Q: The target is a ParB-like nuclease from Pseudomonadota: MSTPPLISSQRYLNRDVIAKKVAKFKVFVVRTIDLEMRGKLYRIILDGHHNLAAARLIGAEPTWKGPPPKLERLMKGMTTERFAAFMINNLTDSDWYFHDTGQVVEELLAPQL

The starting binder is a nanobody, numbered sequentially along its chain: ELQLVESGGGLVQAGGSLTVSCAASGRTSSIIIMGWSRQAPGKERELVAVITDTGLIYYADTVKGRFTISRDNAKNTLYLQMNSLKPEDTAMYYCAALDLYRGPLAYWGQGTQVTVSG

Structure prediction before any mutation:
């Protein structure tokens, strides 16, 4: 079974933070969640964008972890459908994009009411 | 597409010096960080040095004071000057670049072999 495509809504990263992480760390934690949104399964980067960039630069495998506890508590308080709507609308600094190509995820552009 | 080509590797005596180069071609204007990593037989790849487009530099502790990373932006070329070489510096040396234009995409060259005999 193939892994879901990796997506993010954060494009702006600090190059000095990445360089420092590359030099100082051996382990790069990246937090994700697999979530069906508009009928398709995605792997969403929740945290660790600079860690992922650092890991890629030096050829290290990230340490993949699930959602932080605060987000897990939020998920328990709503239906899967409402959580997907929340995530579609919860943009950081850009539209959703495929992390391996930089291309916008077109089917996620319109907000979910 | 961004391409990276290393050159300048070879055989050198312990205590000697060598400069390796990495020529970048293609979509070079979006490169934010470049660096050198190395891999010896049977070992994991390890960082040697990184340099940002703003001139921030970090070295691995094992090479500090002996190696110098530099970048010639006009030629899109990254250099690693290696002095006081030791047999444990023997490795394949890889150039890497990070492109943030389309997302954090890393590119690597095929490597250049440095062999230090002693």
């Amino acid at each position: 079974m193939s892994t879901p495509p990796l997506i993010s809504s954060q494009r702006y990263l600090n190059r000095d933070v990445i360089a420092k992480k590359v030099a100082k760390f051996k382990v790069f934690v990246v937090r994700t969640i697999d979530l069906e949104m508009r009928g398709k399964l995605y792997r969403i980067i929740l945290d660790g964008h600079h860690n992922l960039a650092a890991a890629r630069l030096i050829g290290a495998e990230p340490t993949w972890k699930g959602p932080p506890p605060k987000l897990e508590r939020l998920m328990k308080g709503m239906t899967t459908e409402r959580f997907a709507a929340f995530m579609i609308n919860n943009l950081t600094d850009s539209d959703w994009y495929f992390h391996d190509t930089g291309q916008v995820v077109e089917e996620l552009l319109a907000p979910q009411l | 597409e961004l391409q990276l080509v290393e050159s300048g590797g070879g055989l050198v005596q312990a205590g000697g010096s060598l400069t390796v180069s990495c020529a970048a071609s293609g979509r070079t204007s979006s490169i934010i960080i470049m660096g050198w990593s190395r891999q010896a037989p049977g070992k994991e790849r390890e960082l040697v040095a990184v340099i940002t487009d703003t001139g921030l530099i970090y070295y691995a502790d094992t090479v500090k004071g002996r190696f110098t990373i530099s970048r010639d932006n006009a030629k899109n070329t990254l250099y690693l000057q290696m002095n006081s070489l030791k047999p444990e510096d023997t490795a394949m040396y890889y150039c890497a670049a990070l492109d943030l234009y389309r997302g954090p995409l890393a590119y690597w060259g095929q490597g250049t072999q440095v062999t230090v005999s002693g």

A: Every structure and binding outcome here is a computer prediction, with nothing measured.

Q: The first step makes two changes in the binder's CDR3, L98→N and L105→R. L98 rests against target I18, while L105 only grazes target H99 and D100. Would the pair be expected to make binding worse or better?

A: Worse, so the starting design remains the reference, the best so far and the base for the next step. N98 only brushes target I18, A53 and L57, and R105 hardly reaches target D100. Losing a hydrophobic contact at 98 may be the cost, though this step cannot separate the changes.

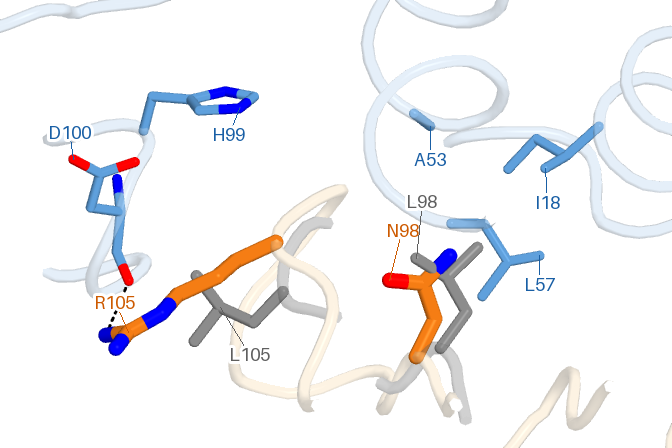
L98→N and L105→R, with old side chains grey, new ones orange, and target I18, A53, L57, H99 and D100 blue. These views use one predicted model apiece and draw its polar contacts as dashes; the text follows the consensus of the predictions, so the two can differ.

Q: In CDR3, A96 lies against target L57, and P104 against target L13, A53 and H99. Is A96→Y with P104→V predicted to be favourable or unfavourable for binding?

A: Strongly unfavourable, and the binder can no longer be placed reliably. Tyrosine may be too large for alanine's space, or the loop may need proline's rigid backbone.

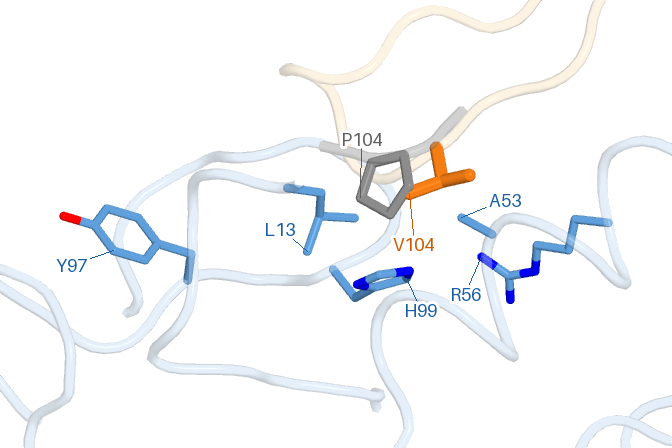
P104→V with target L13, A53, R56, Y97 and H99.

Q: L56 in CDR2 contacts target D16, and binder A96 meets target L57. Is the binder predicted to bind better with L56→Y and A96→L?

A: No, worse. L96 still meets target L57, but Y56 sits on target A19, and binder Y58 loses target A19 and K20. Binder T52 and T54 gain contact with target R15, and T54 hydrogen-bonds to target D16. The new tyrosine may be crowding its neighbour, though the added bulk at 96 could also matter.

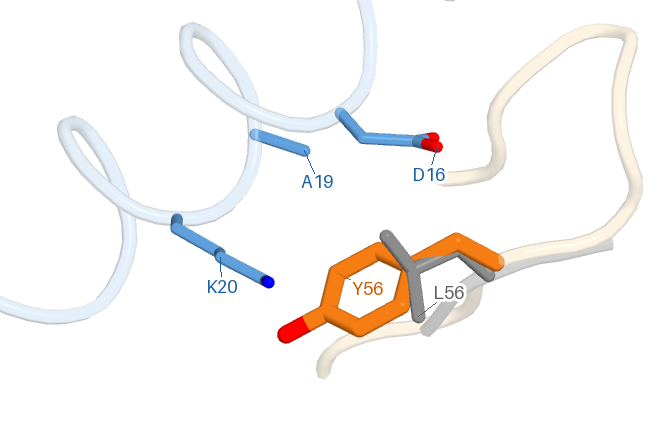
L56→Y with target D16, A19 and K20.

Q: T52 in CDR2 skims target R15, D16 and A19, and R102 in CDR3 skims target R11, T101 and G102. Does modelled binding get worse or better with T52→N and R102→H?

A: Worse, most likely. N52 gains a hydrogen bond to target D16, and H102 stays loosely beside target T101 and G102. These contacts don't explain the decline.

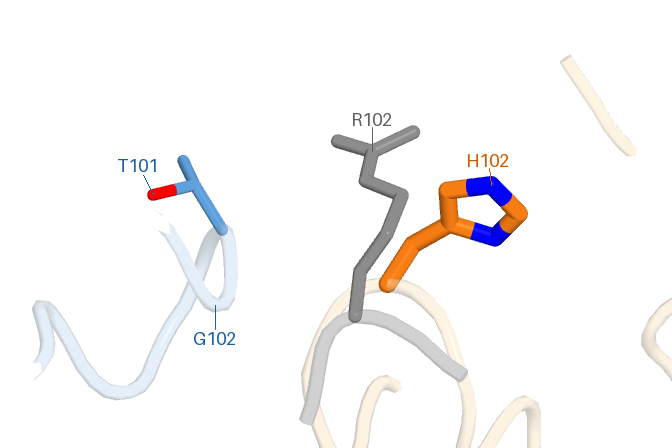
R102→H with target T101 and G102.

Q: What happens to predicted affinity with L98→Q and R102→W? These replace the leucine on target I18 and the arginine at the edge of the interface.

A: It falls, despite new contacts. Q98 meets target A53 and L57 and hydrogen-bonds to the A53 backbone, W102 lies against target R11 and H99, and binder V50 reaches target A19. Putting a polar amide on a hydrophobic patch may cost more than these repay, but the tryptophan could share the blame.

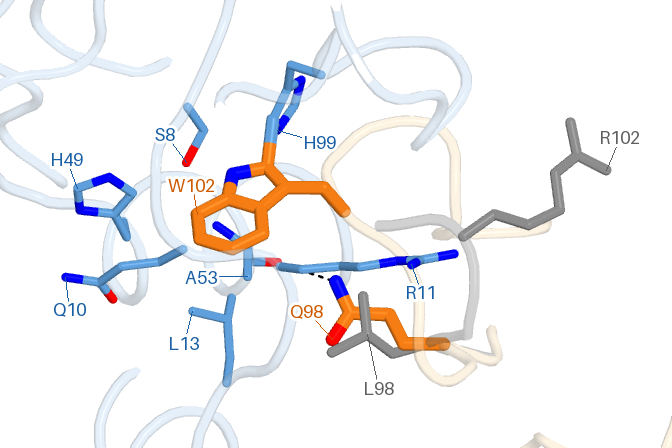
L98→Q and R102→W, the old binder laid onto the new pose, with target residues including R11, A53 and H99.

Q: Y58 in CDR2 covers target A19, K20 and A23, and A106 in CDR3 touches target R56. Would Y58→L with A106→S make predicted binding worse or better?

A: Neither, so the reference stays. Both new residues keep the old partners. Binder V50 and T52 pick up target A19 and R15 respectively, and binder T54 hydrogen-bonds to target D16, while binder D53 loses its packing against R15. The aromatic ring at 58 seems dispensable.

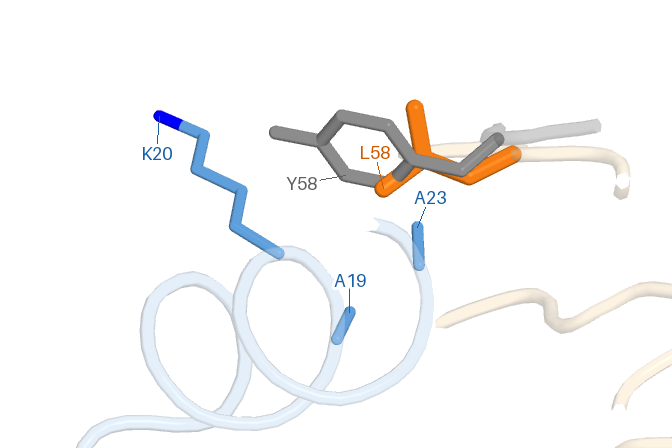
Y58→L with target A19, K20 and A23.

Q: I33 in CDR1 nestles among the target's helical residues R15, I18, A19 and L57. Is I33→M alone favourable or unfavourable for computed binding?

A: Unfavourable. M33 keeps target I18, A19 and L57 but loses R15, while binder R102 gains target G102. Methionine is still hydrophobic, so the site probably prefers isoleucine's compact, branched shape to a longer, flexible chain.

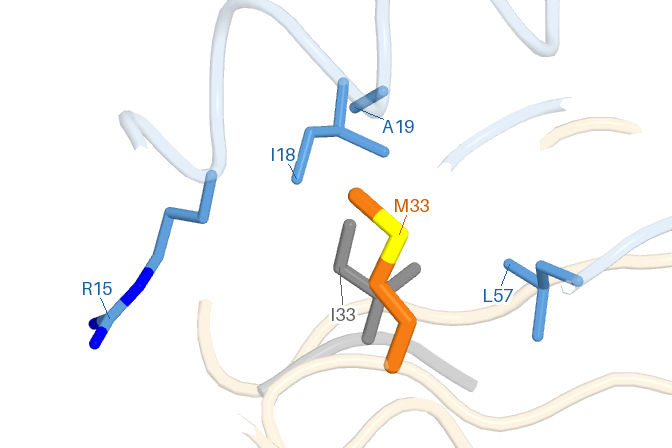
I33→M with target R15, I18, A19 and L57.

Q: T54 in CDR2 makes only glancing contact with target R15 and D16. Is binding expected to improve with T54→S?

A: No, it is about the same, and the change is not kept. S54 hydrogen-bonds to target D16, but such a bond may do little more than replace one with water.

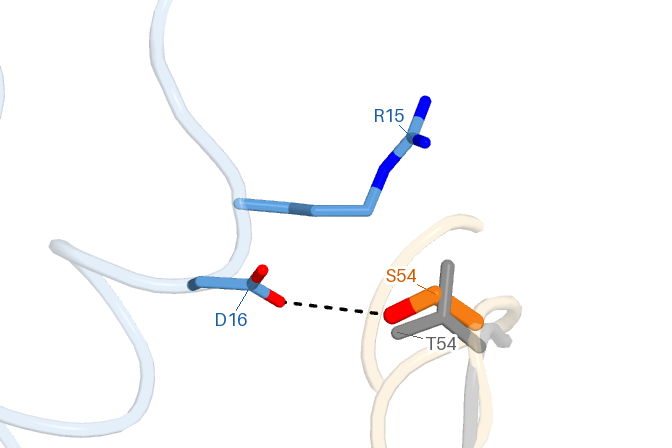
T54→S with target R15 and D16.

Q: Binder T52 sits lightly beside target R15, D16 and A19, and L100 in CDR3 leans on target I18. What do T52→K and L100→W do to predicted affinity?

A: It falls sharply, and no dependable bound structure emerges. Lysine may bring positive charge too near target R15, and tryptophan may overfill the space beside I18.

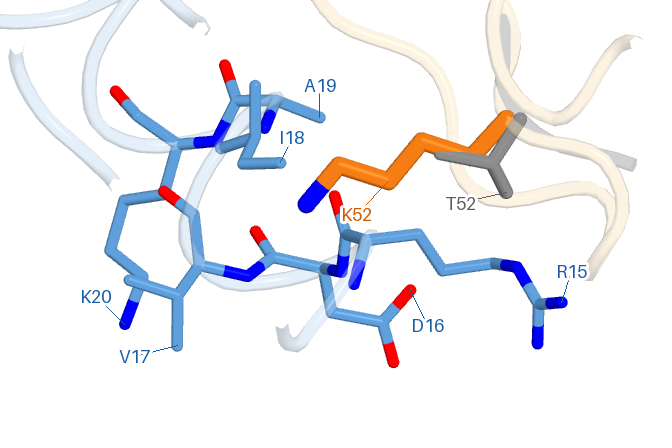
T52→K, laid onto the earlier design's pose, with target R15 through K20.

Q: Back at binder I33, among target R15, I18, A19 and L57, would I33→E be expected to make binding worse or better?

A: Much worse, with no trustworthy placement of the binder. Although target R15 is positive, the other partners are hydrophobic, and burying a carboxylate among them probably carries a heavy penalty for shedding its water.

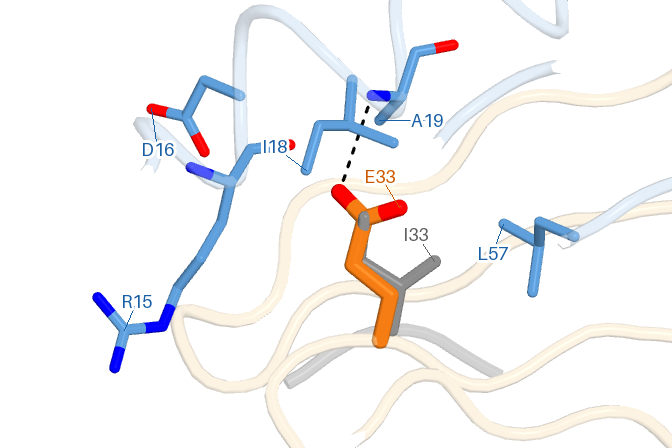
I33→E with target R15, D16, I18, A19 and L57.

Q: D53 in CDR2 forms a salt bridge with target R15, and binder L98 touches target I18. Is D53→R with L98→T favourable or unfavourable for predicted binding?

A: Very unfavourable, and the complex is too uncertain to read contacts from. Reversing the charge would turn attraction to target R15 into repulsion, while threonine offers less hydrophobic surface than leucine. Either or both could be responsible.

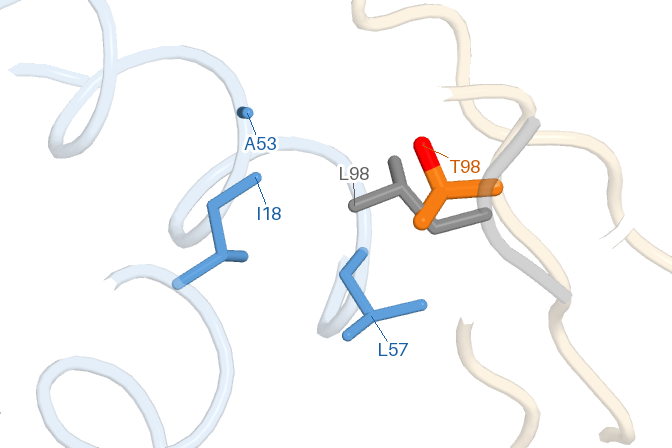
L98→T with target I18, A53 and L57.

Q: Binder T54 just reaches target R15 and D16, and G103 in CDR3 has no lasting contact. Does the modelled binder bind better with T54→R and G103→Y?

A: Yes, better, and this becomes the reference. Y103 spreads across target S8, R11, Y97, H99 and G102, and binder P104 gains target R11. R54 forms a salt bridge with target D16, though it also lies against the like-charged R15. A broad ring filling unused surface is a plausible source of the gain, but the two changes are not tested apart.

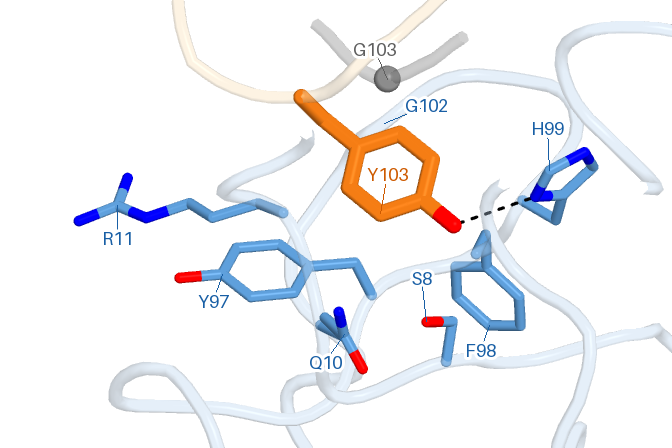
G103→Y with target residues including S8, R11, Y97, H99 and G102.

Q: Binder P104 now rests on target R11 and L13, with binder L98 by target I18. Does predicted binding get worse or better with L98→F and P104→I?

A: Far worse, most likely, with no convincing way to seat the binder. Both replacements are hydrophobic, so shape is the likelier problem: too much bulk at 98, a loop deprived of its proline, or both.

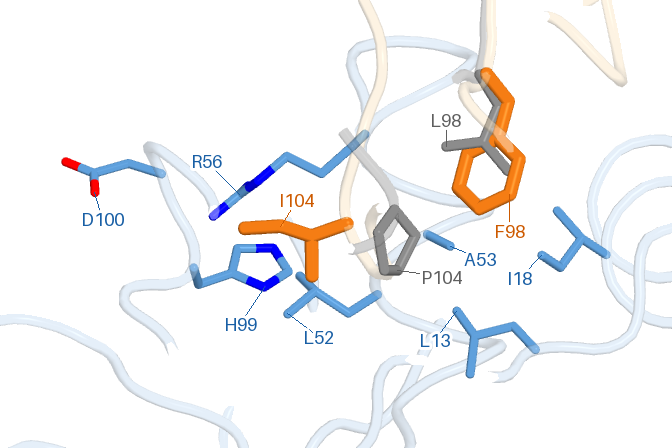
L98→F and P104→I, laid onto the earlier design's pose, with target residues including L13, I18, A53 and H99.

Q: Binder Y58 covers target A19, K20 and A23, while binder L100 now only brushes target R11 and L13. What happens to computed affinity with Y58→R and L100→K?

A: It drops steeply. R58 meets target K20 and A23, placing like charges together, and K100 scarcely reaches target R11 and Y12. Binder V50 and T52 gain contacts, but binder R54 loses its salt bridge, D53 its packing against target R15, and R102 its backbone hydrogen bond to target R11. Repulsion near target K20 and R11 is a reasonable explanation.

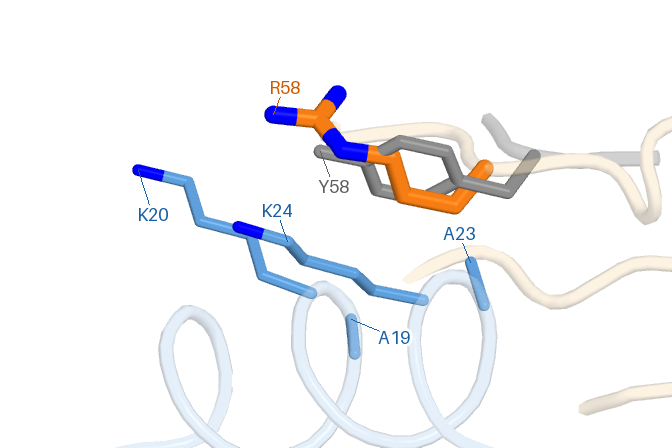
Y58→R with target A19, K20, A23 and K24.

Q: Binder D53 pairs with target R15, and binder P104 sits on target R11 and L13. Would D53→Y with P104→L make modelled binding worse or better?

A: Much worse, leaving no reliable bound arrangement. Tyrosine cannot supply the salt bridge, and leucine cannot constrain the backbone as proline does. Either loss might account for it.

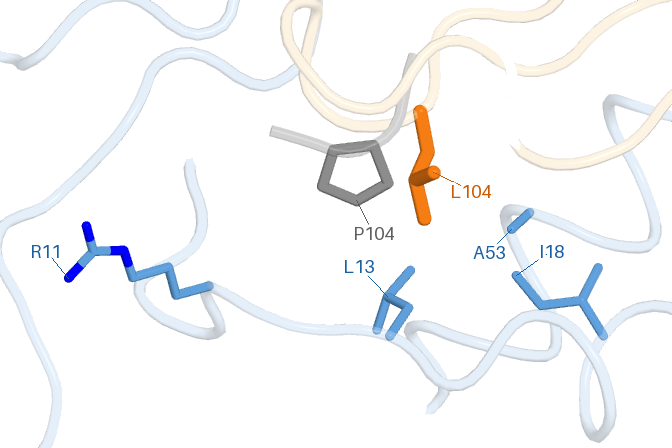
P104→L with target R11, L13, I18 and A53.

Q: Binder Y103 spans target S8, R11, Y97, H99 and G102, next to P104 on target R11 and L13. Are Y103→R and P104→N together predicted to be favourable or unfavourable?

A: Highly unfavourable. R103 only grazes target R11 and H99, and N104 only grazes target L13, R56 and H99. Binder R54 loses its salt bridge, and binder L105 leaves target T101. The two rings apparently provide a close fit that these flexible, polar side chains cannot.

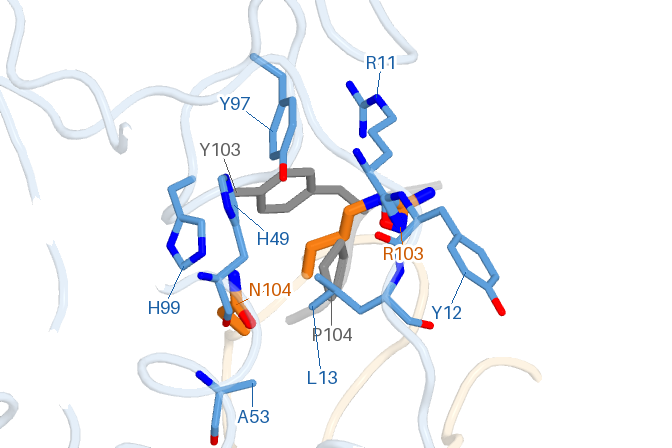
Y103→R and P104→N with target residues including R11, L13, Y97 and H99.

Q: Binder Y58 lies over target A19, K20 and A23, and binder A106 against target R56. Is binding predicted to be better with Y58→E and A106→V?

A: Yes, better, and both changes join the reference. V106 reaches target L57 as well as R56, while E58 rests on target A23. Binder S37 hydrogen-bonds to the backbone of target I58, and binder V50 and L105 gain target A19 and G102 respectively. Binder R54 loses its salt bridge, and L98 its contact with target I18. Valine may fill the hydrophobic patch more fully, and glutamate may suit the nearby target K20, although no salt bridge appears there.

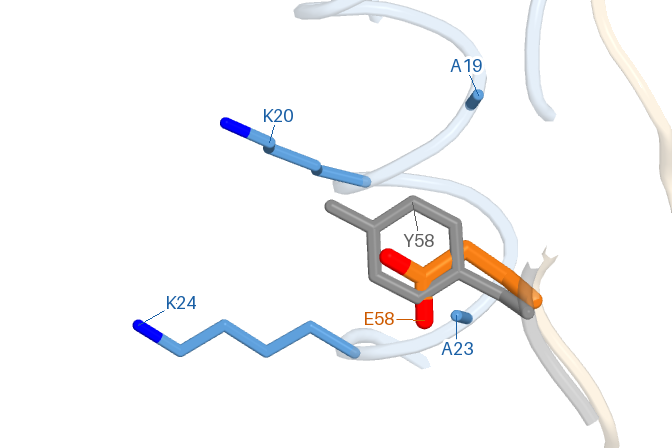
Y58→E with target A19, K20, A23 and K24.

Q: Binder I33 now touches target R15, I18 and L57. Does expected binding get worse or better with I33→V?

A: Most likely neither, so isoleucine stays. V33 keeps target R15 and L57 but not I18. Binder S37 loses its hydrogen bond, and binder L98 and L105 lose target L57 and G102 respectively. Valine shares isoleucine's hydrophobic, branched character, which may be why it is tolerated where methionine and glutamate are not.

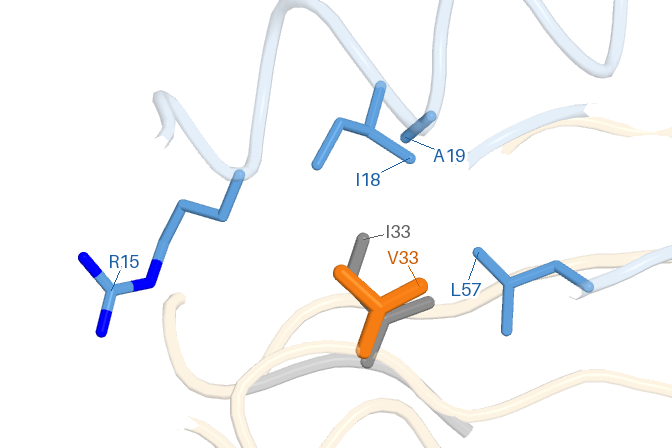
I33→V with target R15, I18, A19 and L57.

Q: L105 in CDR3 now lies against target T101 and G102. What happens to predicted affinity with L105→R alone?

A: It rises, making this the reference. R105 itself has no persistent target contact. Binder L100 gains target L13, binder Y103 trades target R11 for T101, and the S37 hydrogen bond goes. The contacts give no direct explanation, though the loop may settle differently. The same change accompanied L98→N in the first step, which casts suspicion on the asparagine, but the surrounding design differed then.

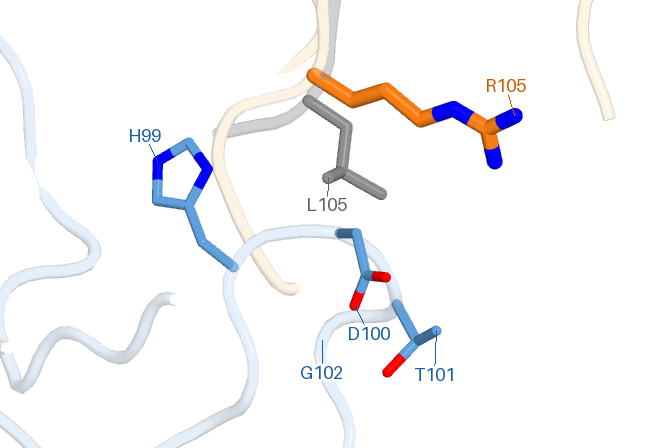
L105→R with target H99, D100, T101 and G102.

Q: Which design comes out best overall?

A: The one carrying T54→R, Y58→E, G103→Y, L105→R and A106→V. It is predicted to bind far better than the start, with a confidently modelled interface.

Its sequence is: ELQLVESGGGLVQAGGSLTVSCAASGRTSSIIIMGWSRQAPGKERELVAVITDRGLIEYADTVKGRFTISRDNAKNTLYLQMNSLKPEDTAMYYCAALDLYRYPRVYWGQGTQVTVSG

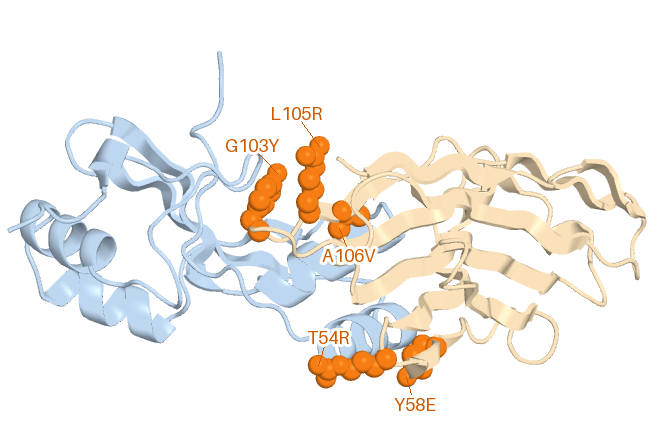
The whole final complex, with the target pale blue, the binder pale orange and side chains that differ from the start as orange spheres.

Q: What does this target want from a binder?

A: The predictions favour well-fitted hydrophobic side chains against the target's helices, especially around I18, A53 and L57. On the binder, that means isoleucine or valine at 33 and, judging from paired changes, alanine at 96, leucine at 98 and valine at 106. Framework L47 and W108 extend the interface, though neither is varied.

Against the target's loops, they favour tyrosine at binder 103 beside proline at 104. Every step replacing that proline fares far worse, always alongside another change. Arginine at 105 helps in this setting, apparently indirectly. In CDR2, the favoured design keeps aspartate at 53 to pair with target R15 and has glutamate at 58, where a ring seems unnecessary.

The predictions argue against charge at binder 33 and, less directly, against polar residues at 98, extra bulk at 96, 98 or 100, and positive charge at 52, 53, 58 or 100. Arginine at 54 is accommodated despite target R15, so charge has to be judged site by site. An added hydrogen bond to target D16 brings no evident gain by itself.